Interviewer: A tryptophan sits between a lysine and a proline in one loop of this site. The target is a putative GcrA cell cycle regulator from Alphaproteobacteria, with the sequence: MSWTEERIGKLRELWGQGMSASEIAELLGNVTRNAVIGKAHRLGLSGRPSPIKKKPTRGATILSLTERMCKWPVGDPKHPDFHFCGKPALPGMPYCAEHAALAYQPAKKREEERKFSVA

The starting minibinder is: SPPYVPVAPPELPAEKLREVIRLLRKEIRKLEREGKDPEQIRILREALREHREMLRVVMRAQQ

Co-folded model of the target and the binder:
């Protein structure tokens, strides 16, 4: 199936939302995951960096850290690339939602909330 | 709702947490020597406390 303007527009939208190439291929139909990746690359969406993002976001440095920022350490603290995540932290927690989920778990509630990755 | 239970994430090994703690202490001492912003020092001391807590969790899980 060729890449119509409608399909290209859909690819751009879903890619921008962070949907995986596999999921996009499934939604569009008649394309493989690799075809989605190849088309996104030709459109300039590959996310392989066009080399310099407009905003190179390294999260938060130690001097720029605020109380509301996620303090998840990223990278090797001995390396110049070290930084904190810097996304907004959840109230009362040192981490954003994504990192808090790695560092804390509620007392077991129901296994259904975890079935997204297991059967 | 039930309380949260800290876990020992594999992404935060004890060695990494120790190095983060050292870095925070170093920066706090530098700001103190330079007479820099006390509000930033307070923020960093809180981050230090939080990482020390996580280190205790990780150390306990390694027993």

How do they meet?

Designer: The binder's Pro9 and Leu12 rest against that tryptophan, the target's Trp72. The binder's opening strand runs along the target's Tyr104 to Pro106, and its two helices cover neighboring loops and a helix. All structures and binding outcomes here are computed predictions, not measurements. Each candidate is compared with the template, the best design so far.

Interviewer: What does the substitution Glu50Asp do in the binder's second helix?

Designer: Predicted affinity holds steady, so the template stays. The shorter acid still meets the target's Pro94 but no longer reaches Lys71, a contact that seems dispensable here.

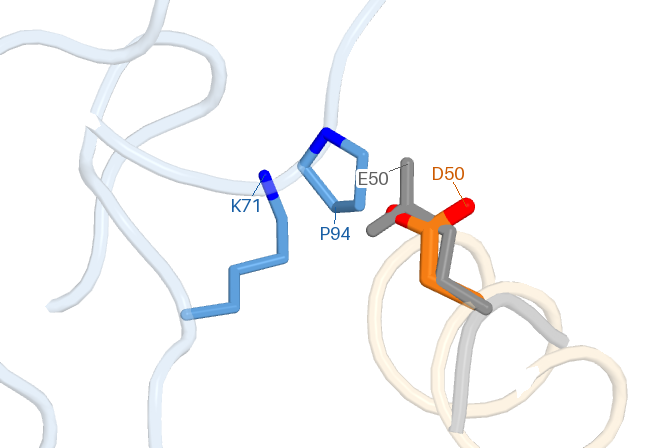
Glu50Asp near Lys71 and Pro94, with the old side chain gray, the new one orange and target residues blue. Dashes in these pictures mark polar contacts in a single prediction; the text follows the consensus of the predictions, so the two can differ.

Interviewer: And Glu46Met with Glu50Ser?

Designer: The candidate ties with the template and is set aside. Methionine replaces an acid close to the target's Glu67 and lies against that residue, while serine keeps only the Pro94 contact. Removing the like-charge pairing brings no evident net benefit.

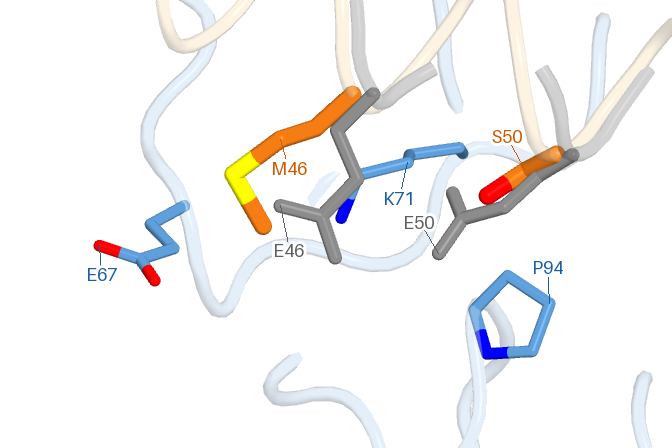
Glu46Met and Glu50Ser beside the target's Glu67, Lys71 and Pro94.

Interviewer: What about Pro2Arg and Glu27Trp?

Designer: Predicted affinity is essentially unchanged, and neither is kept. Position 2 has no stable contact either way. In the first helix, tryptophan covers the same target residues as glutamate, Ile62 and Leu63.

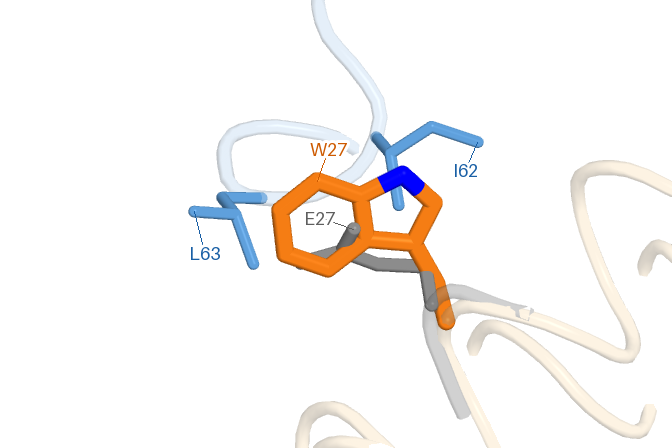
Glu27Trp beside the target's Ile62 and Leu63.

Interviewer: Tyr4Trp with Arg42Lys?

Designer: They are level with the template by the score, so it stands. On the strand, the larger ring keeps tyrosine's contacts with the target's Met93 and Tyr104 to Pro106. Lys42 loses the salt bridge to the target's Glu67, which suggests that bridge is not essential.

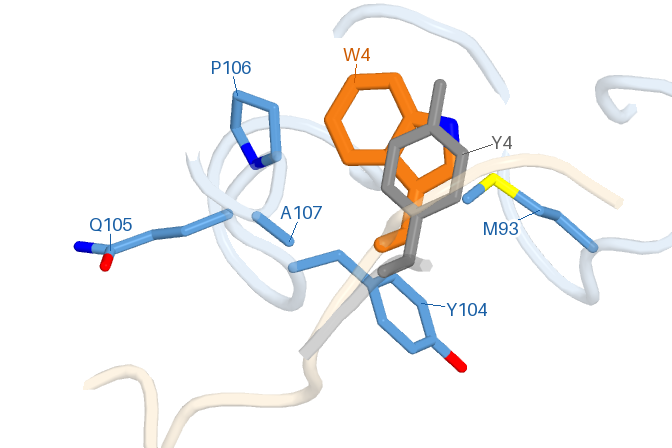
Tyr4Trp beside the target's Met93 and Tyr104 to Ala107.

Interviewer: How do Arg42His, Ala47Val and His51Arg fare in the second helix?

Designer: Predicted affinity falls, and they are dropped. His42 gives up the bridge to the target's Glu67, while Val47 still meets Lys71. Arg51 keeps the hydrogen bond to Lys71's backbone but shifts its packing to Tyr95, adding a hydrogen bond there. The binder's Pro9 also leaves the target's Leu102. No single substitution can be blamed.

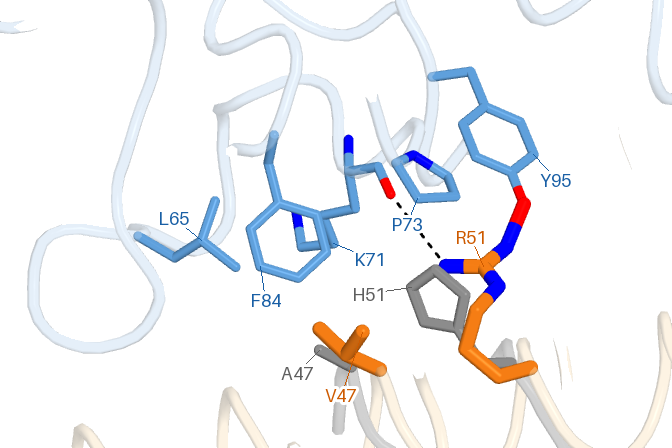
Ala47Val and His51Arg near the target's Lys71, Pro73, Phe84 and Tyr95.

Interviewer: What happens with Lys16Tyr in the first helix?

Designer: Predicted affinity rises, and this becomes the template. Like lysine, tyrosine hydrogen-bonds to the backbone of the target's Pro73 and Gly75 and touches Pro73 and Pro77, but it also lies against Gly75. A flat ring probably suits this proline-rich loop better than a flexible chain. The binder's His51 and Met54 gain contacts too, while its Val20 loses one.

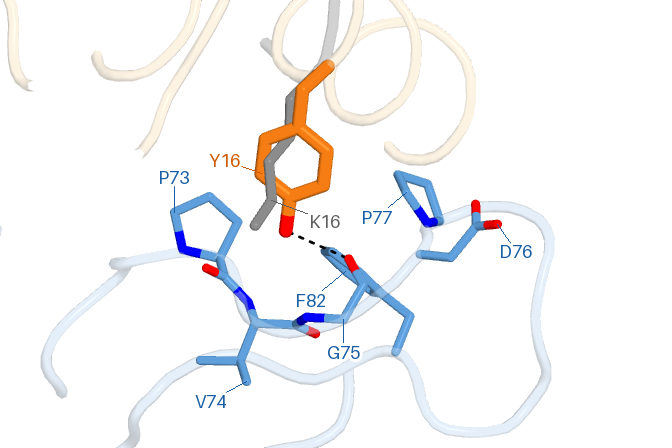
Lys16Tyr beside the target's Pro73 to Pro77 loop and Phe82.

Interviewer: And Pro6Arg with Ala47Ser?

Designer: Predicted affinity hardly moves, so neither carries forward. Arginine takes over proline's contact with the target's Tyr104. Serine only grazes the target's Lys71, where alanine sat snugly.

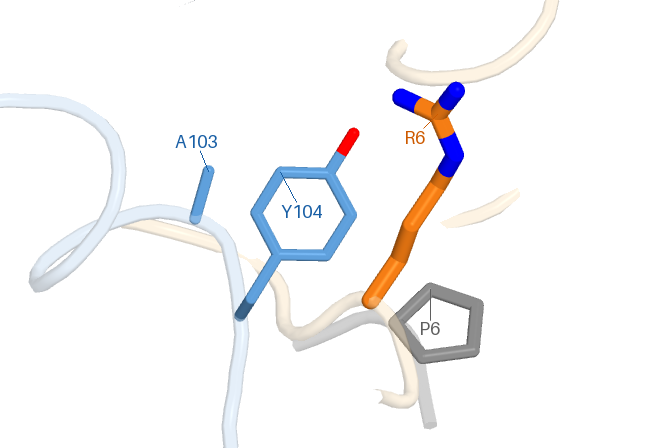
Pro6Arg beside the target's Ala103 and Tyr104.

Interviewer: What of Pro3Lys, Val5Arg and Val7Ile?

Designer: This candidate is superior by the score, and all three enter the template. Lys3 restores a backbone hydrogen bond to the target's Ala107 that the starting design had. Arg5 keeps its backbone pairing with the target's Gln105 and adds another hydrogen bond to it. Ile7, longer than valine, extends its contacts from the target's Ala103 and Gln105 to Leu102 and Tyr104. A closer fit along the strand is plausible, but the credit is shared.

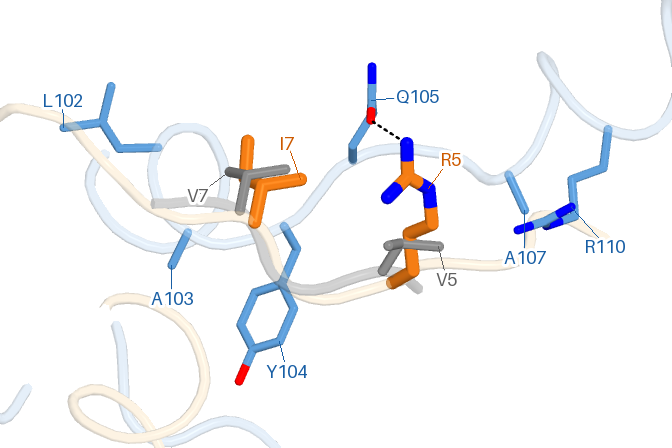
Val5Arg and Val7Ile along the target's Leu102 to Gln105, Ala107 and Arg110.

Interviewer: Arg5Tyr, Ala47Lys and Met54Glu?

Designer: Predicted affinity is far lower, and the template stays. Previously, these positions met the target's Gln105, Lys71 and Tyr95, respectively. The candidate has no reliable modeled placement, so there are no new contacts to interpret. Lys47 might crowd and repel the target's Lys71, but that is conjecture.

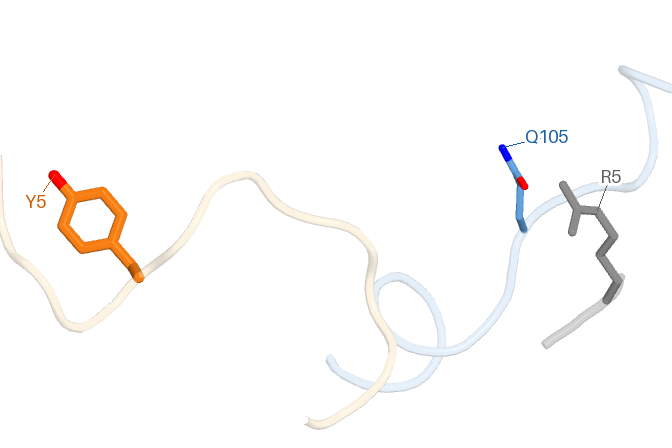
Arg5Tyr near the target's Gln105, with the variant laid onto the earlier design's pose.

Interviewer: How about Tyr16His with Arg42Phe?

Designer: Predicted affinity falls sharply, and both are discarded. Histidine keeps the hydrogen bond to the target's Gly75 but loses the one to Pro73, along with the packing against Gly75. Phenylalanine cannot form a salt bridge with the target's Glu67. Since the Lys42 candidate tolerated losing that bridge, I suspect position 16, though neither substitution is isolated.

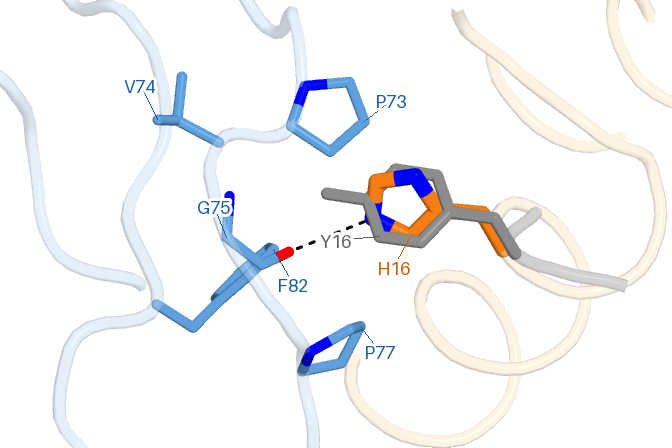
Tyr16His near the target's Pro73, Val74, Gly75, Pro77 and Phe82.

Interviewer: Does reversing a charge with Glu50Lys matter?

Designer: Predicted affinity stays about the same, as does the template. Both side chains touch only the target's Pro94 in this background, so the position appears indifferent to charge here.

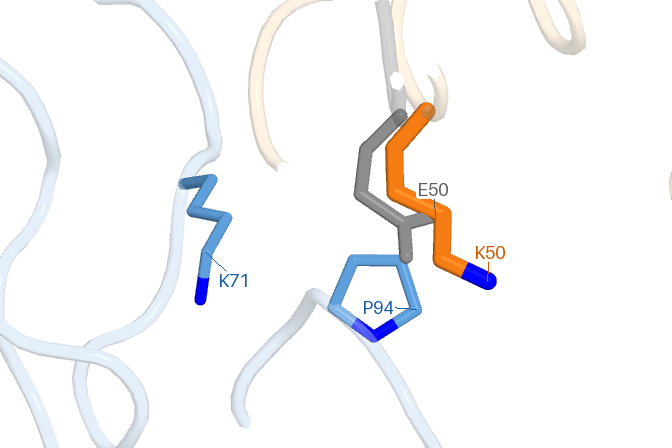
Glu50Lys near the target's Lys71 and Pro94.

Interviewer: And Leu24Phe in the first helix?

Designer: It is inferior by the score, so leucine stays. The ring keeps the target's Phe84 and adds Ile62 and Leu65, but the binder's Pro9, Gln40 and Ile43 lose contact with the target's Leu102, Leu63 and Leu65, respectively. The extra bulk may disturb how the rest of the binder sits.

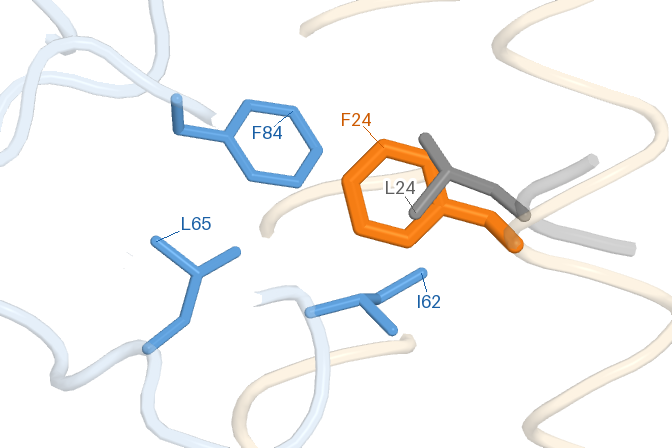
Leu24Phe among the target's Ile62, Leu65 and Phe84.

Interviewer: What follows from Tyr4Arg, Leu23Ile and His51Ser?

Designer: A large fall in predicted affinity, and none is retained. Arg4 only skims the target's Tyr104, where the ring lay firmly. Ile23 keeps the target's Pro77 but loses Ile62 and Phe82. Ser51 loses all stable contact, including the hydrogen bond to the target's Lys71. Backbone bonds from the binder's Lys3 and Arg5 vanish too, so several anchors fail together.

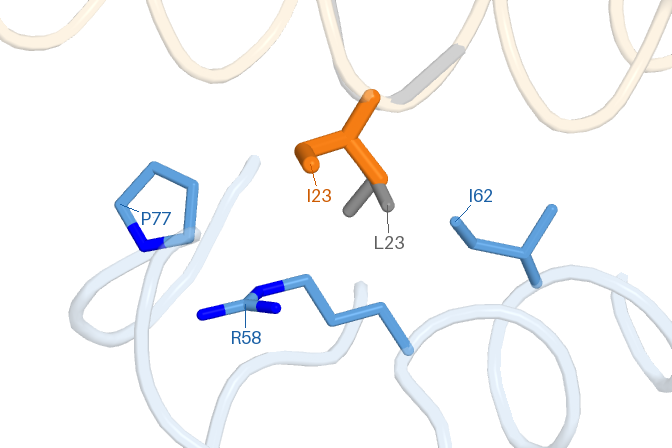
Leu23Ile near the target's Arg58, Ile62 and Pro77, with the old binder laid onto the new pose.

Interviewer: And Leu23Ala alone?

Designer: Predicted affinity is comparable, and the template keeps leucine. Alanine leaves the target's Phe82 and just brushes Ile62 and Pro77. Those contacts seem expendable, which points toward positions 4 or 51 in the previous candidate, although isoleucine's branching could have its own cost.

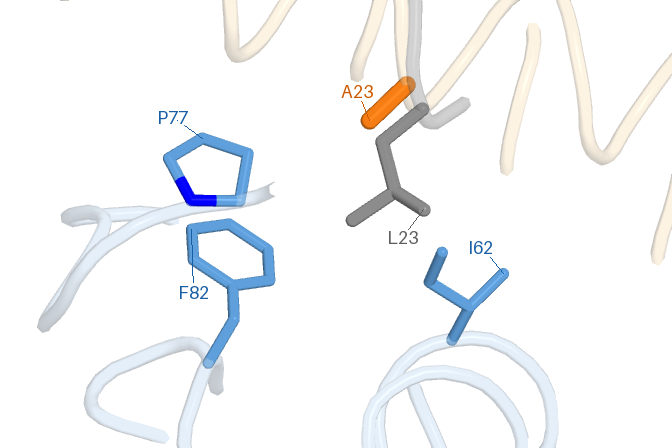
Leu23Ala near the target's Ile62, Pro77 and Phe82.

Interviewer: What about Pro6Met with Met54Gln?

Designer: Predicted affinity is higher, and both join the template. Met6 keeps the contact with the target's Tyr104, while Gln54 swaps packing against Tyr95 for a hydrogen bond to it. The binder's Glu50 gains a salt bridge with the target's Lys71, though Ile7 and His51 each shed a contact. The new polar links may help, but neither substitution is tested alone.

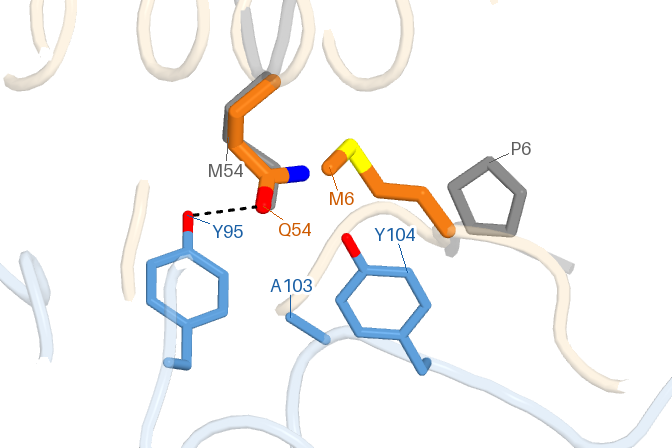
Pro6Met and Met54Gln near the target's Tyr95, Ala103 and Tyr104.

Interviewer: And Arg5Val?

Designer: The two are on a par by the score, so arginine stays. Valine keeps the backbone bond to the target's Gln105 and touches Ala107 and Arg110, removing a like-charge pairing with the latter. The backbone bond probably matters more than the choice between these side chains.

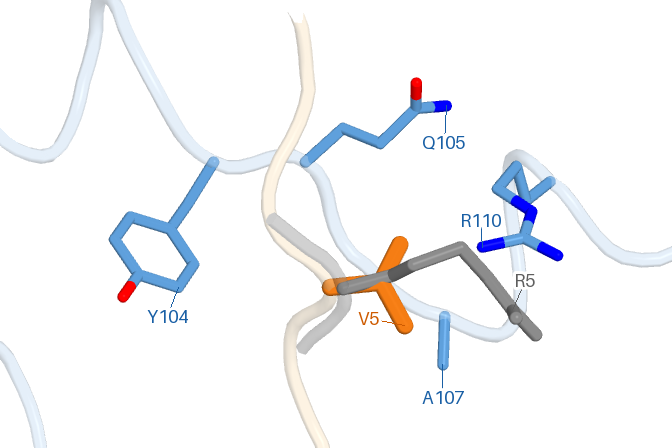
Arg5Val near the target's Tyr104, Gln105, Ala107 and Arg110.

Interviewer: Which design is best overall?

Designer: The one carrying Pro3Lys, Val5Arg, Pro6Met, Val7Ile, Lys16Tyr and Met54Gln. Its predicted affinity is far higher than the starting design's, and its interface is modeled with confidence. Its sequence is: SPKYRMIAPPELPAEYLREVIRLLRKEIRKLEREGKDPEQIRILREALREHREQLRVVMRAQQ

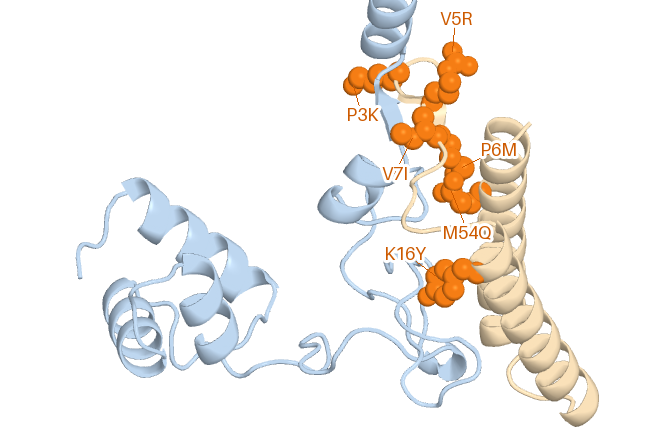
The final complex, target pale blue and binder pale orange, with side chains that differ from the start as orange spheres.

Interviewer: So what does this target want from a binder?

Designer: The predictions favor a strand whose positions 3, 5 and 7 bond to the backbone of the target's Ala107, Gln105 and Ala103, with an aromatic ring at 4 and isoleucine at 7. Nonpolar residues at 9 and 12 cover the target's Trp72, though they go untested. The clearest preference is tyrosine at 16, against the target's Pro73 to Pro77 loop.

The favored helices also have leucine at 24, a small residue at 47, histidine at 51 bonding to the backbone of the target's Lys71, and glutamine at 54 for its Tyr95. Evidence for the last three comes only from combined substitutions. Binder positions 23, 27, 46 and 50 appear more forgiving. The predictions argue against phenylalanine at 24 and, less conclusively, against histidine at 16 or removing the rings at 4 and 51.